Target, a glycosyltransferase family 2 protein from Neisseria (possibly one domain of it): MQPLVSVLICAYNVEKYFAQSLAAVVNQTWRNLDILIVDDGSTDGTLAIARRFQEQDSRIRILAQPRNSGLIPSLNIGLDALAKSGGGEYIARTDADDIAAPD

Starting binder, a nanobody: QVQLVESGGGLVQAGGSLRLSCAASGSVSSIYRMGWYRQAPGKQRELVAVINSRGYPNYADSVEGRSTISSDNAKNTVYLQLSSLKPEDTAVYYCNANLDADSDSGYERDYWGQGTQVTVSS

Modelled complex:
Amino acid sequence: MQPLVSVLICAYNVEKYFAQSLAAVVNQTWRNLDILIVDDGSTDGTLAIARRFQEQDSRIRILAQPRNSGLIPSLNIGLDALAKSGGGEYIARTDADDIAAPD
Amino acid sequence: QVQLVESGGGLVQAGGSLRLSCAASGSVSSIYRMGWYRQAPGKQRELVAVINSRGYPNYADSVEGRSTISSDNAKNTVYLQLSSLKPEDTAVYYCNANLDADSDSGYERDYWGQGTQVTVSS
Repeated sequence: MQPLVSVLICAYNVEKYFAQSLAAVVNQTWRNLDILIVDDGSTDGTLAIARRFQEQDSRIRILAQPRNSGLIPSLNIGLDALAKSGGGEYIARTDADDIAAPD
Repeated sequence: QVQLVESGGGLVQAGGSLRLSCAASGSVSSIYRMGWYRQAPGKQRELVAVINSRGYPNYADSVEGRSTISSDNAKNTVYLQLSSLKPEDTAVYYCNANLDADSDSGYERDYWGQGTQVTVSS
């Protein structure tokens, strides 16, 4: 039995490695995941990559912002969404700005 | 704007089955995922099952093997079949829809139904 783990991914202009990072998350041995991607107004292919993964994996949901607002606002937006739906305790980051999650 | 109407809740004996329905109306073309959450009194809301627009389902561990989520895209309706029901399945079941963010808001749009009570007696 696996308790639910929420994965919060804040992404901004990471098209070069985002598919690889998302693949690592969706292929984790811990399968009971709620995956929330906050796209912080990317201008490259980052959002398109997120949508392609979401089409193949119903654990993924996406919050796309209209323009870049920075890492902290993106985290707060994501944490608020997770609180509304009863998310878990873990945060994972995949962009150039490191955010350590207590897990 | 989307309206979600749940049906199919009620009282059922342990070991029994129920089929919940959620019909979506309004701006339904933006919906990319629908599903069910539940909340028992004094507990956090928890995911039960979701299905995305490509038909891929995902189930919470607590109901995996005893539930089936399906969709009828022509009617914009999702169904949750619950079987082998237990008293701990007693909760209000909420339909949820996730929509693509529009260009003005930048946020994923969430819609929730009013909920339907499921009570499982011993």

The site on the target combines a helical stretch bearing Arg51, Gln54, Glu55 and Gln56, a loop around Ser58, a strand from Ile60 to Ala64 leading to Gln65 and Pro66, and a patch at Lys84 and Ser85. Every structure and binding effect described here is computed, not measured. Residues are numbered sequentially along each chain, without an antibody numbering scheme. Each round mutates the binder's current lead, the best design so far, and is compared with it.

What happens with glutamine in place of Tyr32 in CDR1 and isoleucine in place of Asp100 in CDR3?

Prediction: The pair is severely damaging. Tyr32 lies against target Gln54 and Arg61 and hydrogen-bonds to the Ile62 backbone, while Asp100 forms a salt bridge with target Arg51. The variant cannot be placed reliably, so neither mutation can be singled out. The starting design stays.

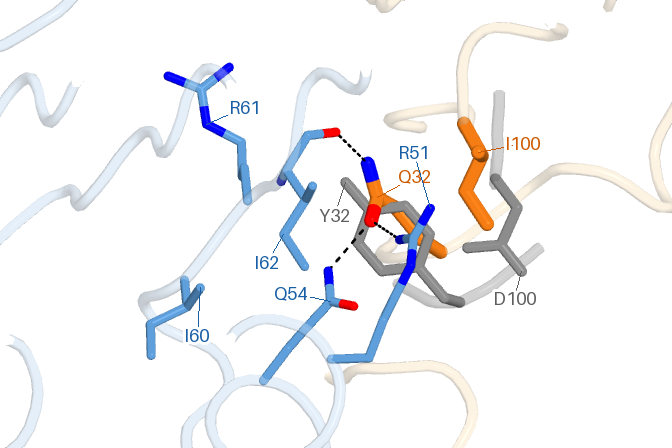
Glutamine at 32 and isoleucine at 100 near target Arg51, Gln54, Arg61 and Ile62, with old side chains gray, new ones orange and target residues blue. In every panel, a dashed line is a polar contact in that particular model; the text counts only contacts that most of the models share.

How does isoleucine in place of Asp100 fare alone?

Prediction: It is advantageous and enters the current lead. The salt bridge with target Arg51 gives way to simple contact. Isoleucine may suit arginine's hydrocarbon stem, and an exposed ion pair often gains little over contact with water.

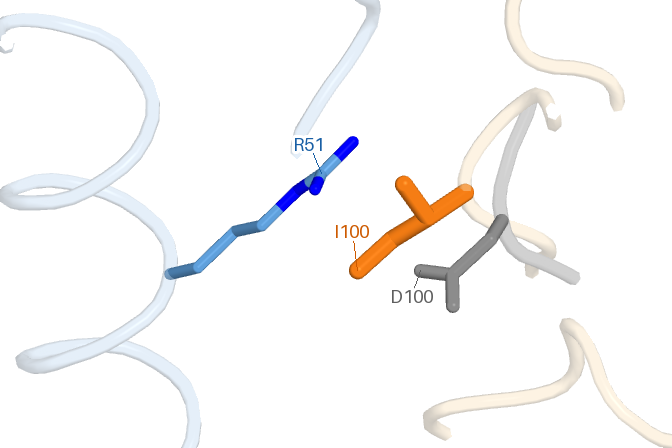
Isoleucine in place of Asp100, beside target Arg51.

What follows from lysine in place of Tyr56 in CDR2 and glutamate in place of Asp110 in CDR3?

Prediction: Heavy damage results, and both are dropped. Tyr56 rests on target Glu55 and Gln56, hydrogen-bonding to Gln56 and, through its backbone, to Ser58. Asp110 has no lasting partner. The variant's position is too uncertain to reveal a cause.

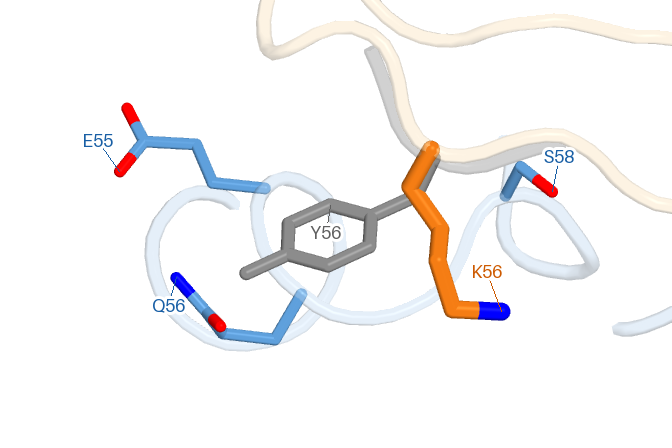
Lysine in place of Tyr56, overlaid on the earlier pose near target Glu55, Gln56 and Ser58.

What does lysine in place of Arg54 do in CDR2?

Prediction: It is tolerated, with no net change, and Arg54 stays. Lysine still touches target Glu55 but loses the salt bridge. Binder Asn98 gains hydrogen bonds to target Gln54 and the Ile62 backbone, perhaps offsetting contacts lost by binder Tyr32 and Ile100.

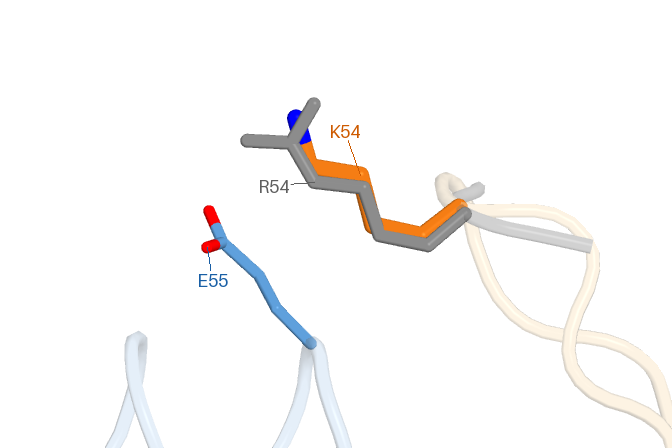
Lysine in place of Arg54, beside target Glu55.

How do glutamine in place of Tyr32 and glutamate in place of Asp110 work together?

Prediction: They are strongly advantageous, and both join the current lead. Gln32 trades the ring's contacts with target Gln54, Arg61 and Ile62 for a hydrogen bond from its own backbone to Gln54. Glu110 forms a salt bridge with target Arg61, which the shorter aspartate does not.

This design differs from the first round's variant only by Glu110, so that extra reach appears decisive here. Yet Glu110 also features in the damaging third round, with Tyr32 present. One possibility is that removing the ring gives it better access to Arg61.

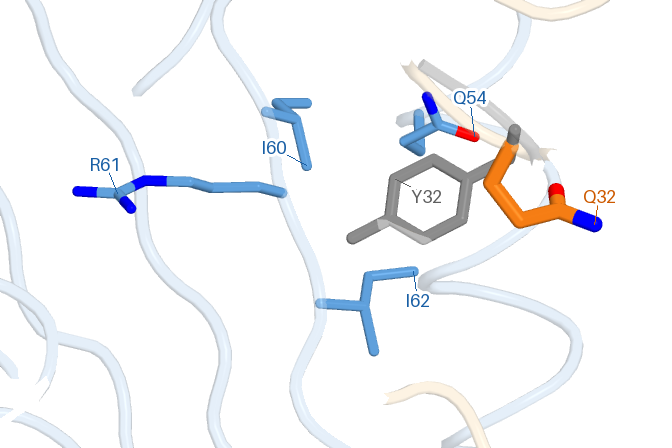
Glutamine in place of Tyr32, near target Gln54, Ile60, Arg61 and Ile62.

What about tyrosine in place of Arg54 with methionine in place of Tyr56?

Prediction: This round is very damaging and is discarded. Arg54 pairs with target Glu55, and Tyr56 covers Glu55 and Gln56. No dependable pose remains. Removing the positive charge beside an acidic residue may contribute, but the two mutations are not separated.

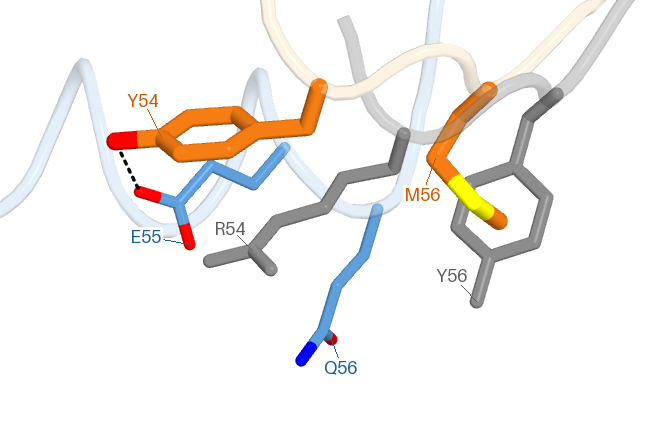
Tyrosine at 54 and methionine at 56, near target Glu55 and Gln56.

What is the effect of tyrosine in place of Asn58 in CDR2?

Prediction: The effect is neutral, and Asn58 stays. Asparagine touches target Ser58 and bonds to it through the binder backbone. Tyrosine instead reaches target Arg59 and hydrogen-bonds to target Asn32, apparently an even trade.

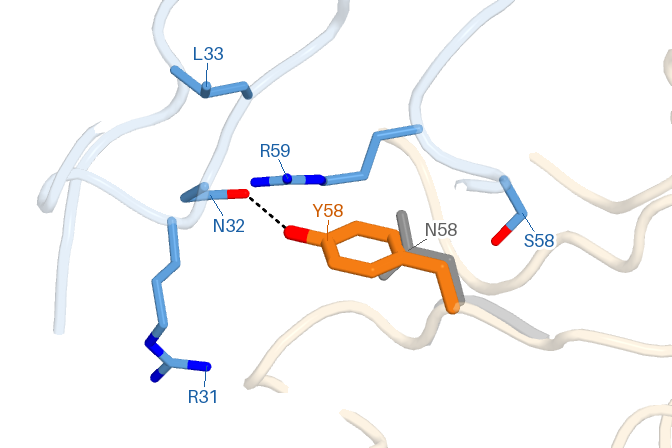
Tyrosine in place of Asn58, near target Asn32, Ser58 and Arg59.

How does the binder respond to leucine in place of Tyr107 in CDR3?

Prediction: Leucine is damaging, so tyrosine is kept. The ring spans target Ala64, Gln65 and Pro66, whereas leucine misses Gln65. Binder Gln32 also loses its bond to target Gln54, and binder Glu108 gains one there while losing side-chain contact with Ala64. A broad ring probably covers this surface better.

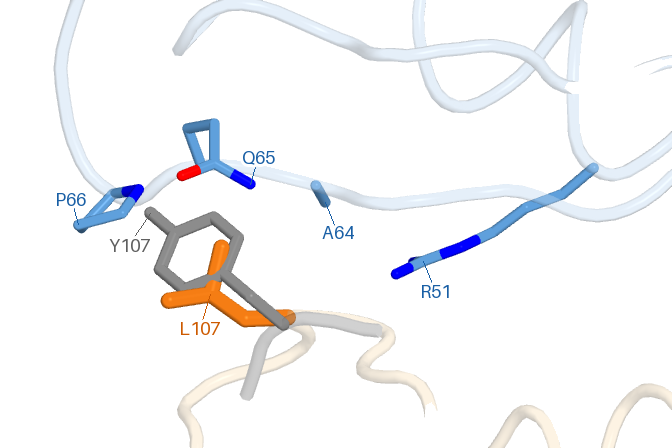
Leucine in place of Tyr107, near target Ala64, Gln65 and Pro66.

What comes of tyrosine in place of Gln32 and leucine in place of Glu108 in CDR3?

Prediction: Together they are severely damaging, and neither is kept. In the current lead, Gln32 bonds through its backbone to target Gln54. Glu108 pairs with target Arg51, touches Ile62 and Ala64, and makes a backbone-to-backbone hydrogen bond with Ala64. The variant has no trustworthy placement, leaving the cause open.

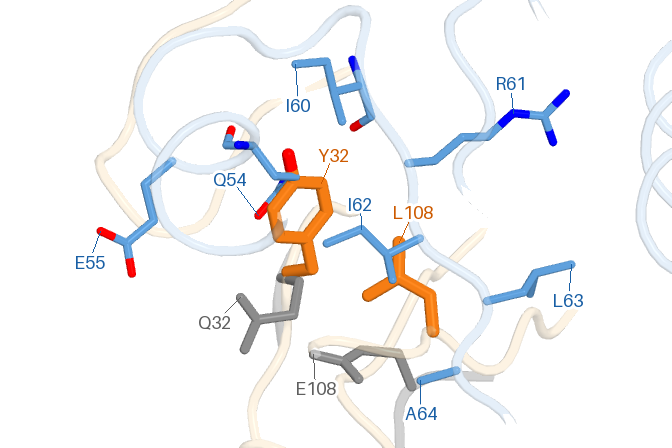
Tyrosine at 32 and leucine at 108, overlaid on the earlier pose near target Gln54, Arg61, Ile62 and Ala64.

What happens with lysine in place of Tyr56, threonine in place of Ser105 in CDR3 and alanine in place of Glu108?

Prediction: The trio is advantageous and is carried forward. Lys56 gives up target Glu55, keeps Gln56 and makes a backbone bond to Ser58. Neither residue at 105 has a steady contact. Ala108 loses the salt bridge to target Arg51 but nestles against Leu63 and Ala64, preserving the backbone bond, which needs no particular side chain. Binder Gln32 also gains contact and a hydrogen bond with target Ile62. The credit cannot be divided, though Lys56 is evidently acceptable in this setting.

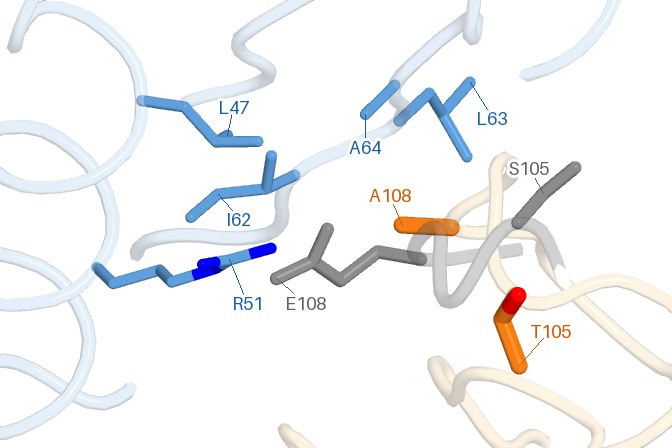
Threonine at 105 and alanine at 108, near target Arg51, Leu63 and Ala64.

How do lysine in place of Arg33 in CDR1 and aspartate in place of Asn58 fare?

Prediction: They prove highly damaging and are left out. Arg33 hydrogen-bonds to the target's Ser58 backbone and lies against Arg61 despite their like charges. Binder Asn58 also holds target Ser58. The variant's pose is unresolved, but disturbing two partners of one loop may be too much.

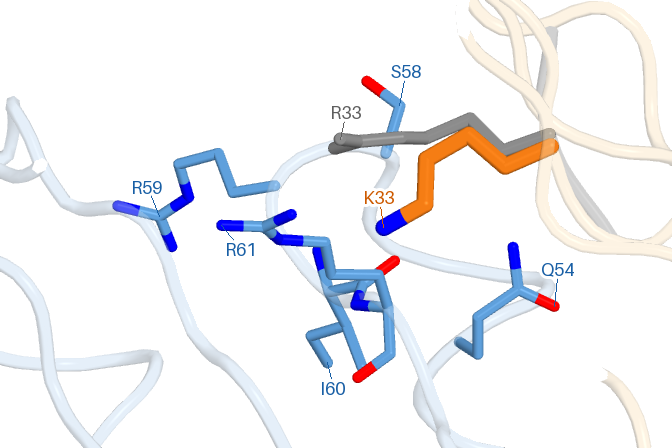
Lysine in place of Arg33, overlaid on the earlier pose near target Ser58 and Arg61.

What does lysine in place of Arg54 do in the present background?

Prediction: It is again neutral, and arginine stays. Contact with target Glu55 survives while the salt bridge disappears, suggesting that this particular bridge is dispensable when a long, positive side chain remains.

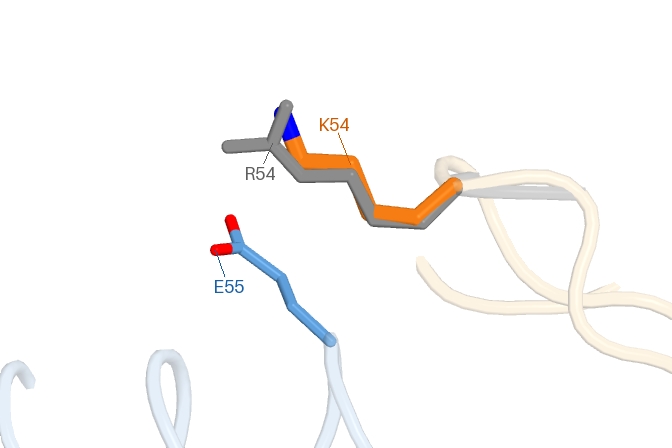
Lysine in place of Arg54, next to target Glu55.

What results from leucine in place of Ala101 in CDR3?

Prediction: Leucine is advantageous and joins the current lead. Neither side chain touches the target consistently. Binder Arg45 gains a hydrogen bond to the target's Lys84 backbone and Thr105 meets target Pro66, while Lys56 loses its bond to target Ser58 and Ala108 leaves target Leu63. The benefit may come indirectly through loop shape, but the contacts do not establish that.

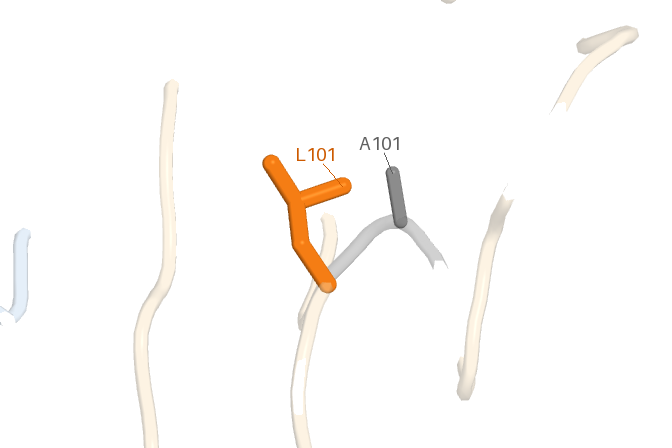
Leucine in place of Ala101, with no target residue close enough to draw.

What about glutamate in place of Ile100?

Prediction: It is tolerated without gain, so Ile100 remains. Isoleucine now only grazes target Arg51, whereas glutamate forms a salt bridge with it, and binder Asn98 gains contact with target Arg61. As in the second round, an ion pair from this position brings no evident benefit.

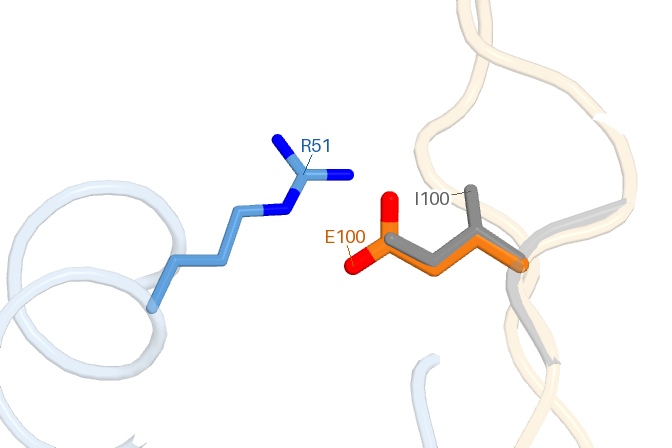
Glutamate in place of Ile100, beside target Arg51.

How does glutamine in place of Pro57 in CDR2 compare?

Prediction: The two are about equal, and proline stays. Both hydrogen-bond to target Ser58 through their backbone, which probably explains why the side chain matters little.

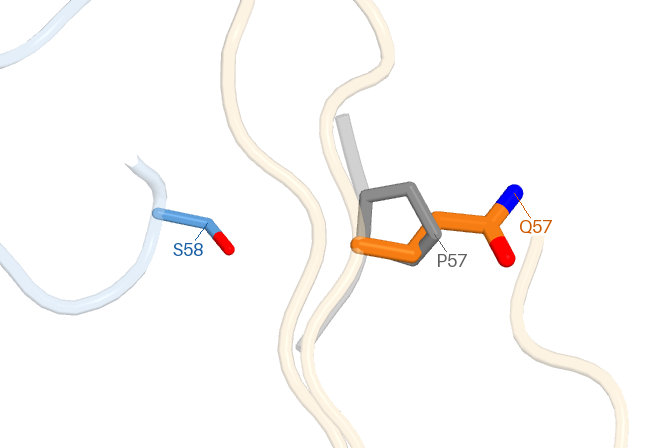
Glutamine in place of Pro57, beside target Ser58.

What follows from isoleucine in place of Val28 in CDR1, tyrosine in place of Gln32 and aspartate in place of Ile100?

Prediction: The combination is strongly damaging and is rejected. Position 28 stays clear of the target. Tyr32 keeps contact with target Gln54 and the bond to the Ile62 backbone, but loses the backbone bond to Gln54 and its snug fit against Ile62. Asp100 restores the salt bridge to target Arg51. The newly gained contacts of binder Arg45 and Thr105 vanish, although others appear at target Ser58 and Leu63. Two mutations undo parts of earlier gains, but none is isolated here.

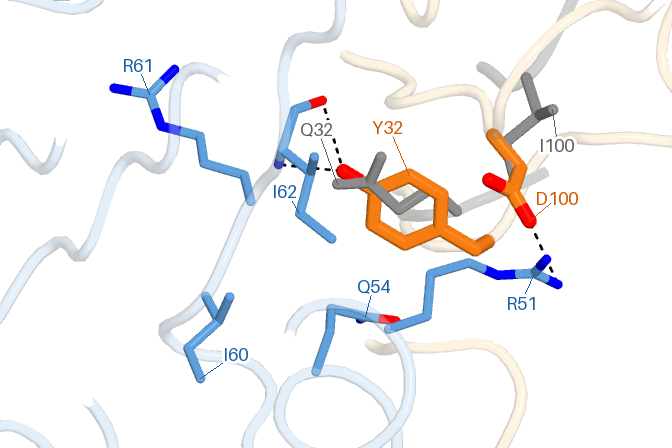
Tyrosine at 32 and aspartate at 100, near target Arg51, Gln54, Arg61 and Ile62.

What is the effect of lysine in place of Gln32 and glycine in place of Asn52 in CDR2?

Prediction: The damage is large, and the current lead stands. Gln32 bridges target Gln54 and Ile62, while Asn52 hydrogen-bonds to the target backbone at Gln54 and Glu55 and touches Ser58. The variant cannot be positioned with confidence. Glycine lacks the bonding amide and lysine brings positive charge near target Arg61, so either could contribute.

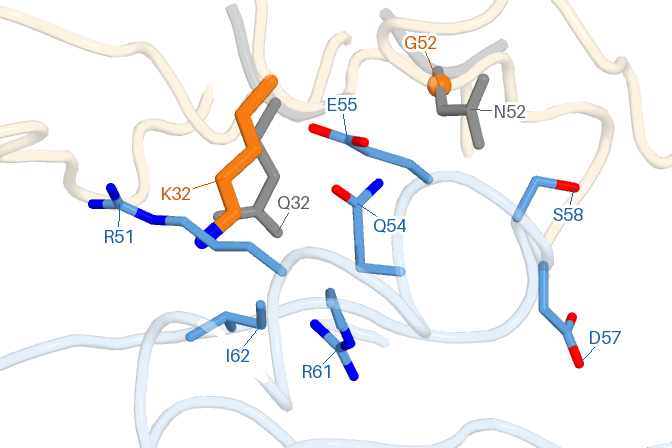
Lysine at 32 and glycine at 52, overlaid on the earlier pose near target Gln54, Glu55, Ser58, Arg61 and Ile62.

The best design overall carries Gln32, Lys56, Ile100, Leu101, Thr105, Ala108 and Glu110. It is predicted to be far better than the start, with a confidently modelled interface.

Final sequence: QVQLVESGGGLVQAGGSLRLSCAASGSVSSIQRMGWYRQAPGKQRELVAVINSRGKPNYADSVEGRSTISSDNAKNTVYLQLSSLKPEDTAVYYCNANLILDSDTGYAREYWGQGTQVTVSS

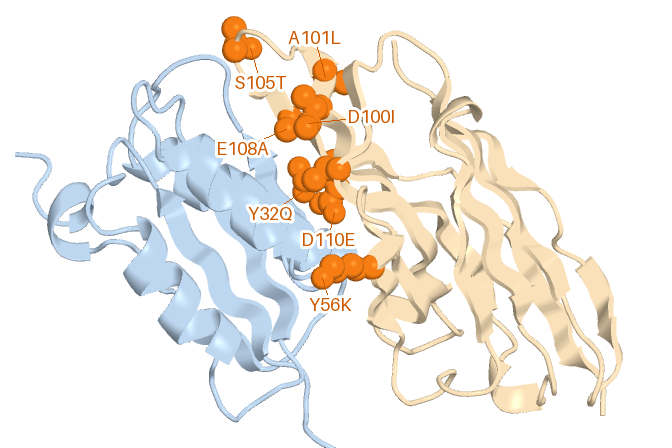
The final complex, with the target pale blue, the binder pale orange and side chains that differ from the start as orange spheres.

For this target, the predictions favor glutamine at binder position 32, between target Gln54 and Ile62, together with glutamate at 110, long enough to reach target Arg61. They favor an aromatic ring at 107 over target Gln65 and Pro66, and leucine at 101, probably acting indirectly. Alanine suffices at 108 for the backbone bond to target Ala64. At 100, isoleucine outdoes aspartate and roughly matches glutamate, so pairing with target Arg51 appears unnecessary.

Binder Arg33 and Asn52 hydrogen-bond to the target backbone around Gln54 and Ser58 and are best retained, although each is altered only alongside another mutation. Position 54 accepts arginine or lysine opposite target Glu55, Lys56 fits beside target Gln56, and positions 57 and 58 allow some variety. Framework Tyr37, Arg45 and Trp112 cover target Lys84 and Ser85 but are untested.

The predictions argue against leucine at 107, aspartate at 100, and combinations that return tyrosine to 32 or disturb two polar anchors at once. They also depend on context, since mutations found in damaging pairs can belong to the best design.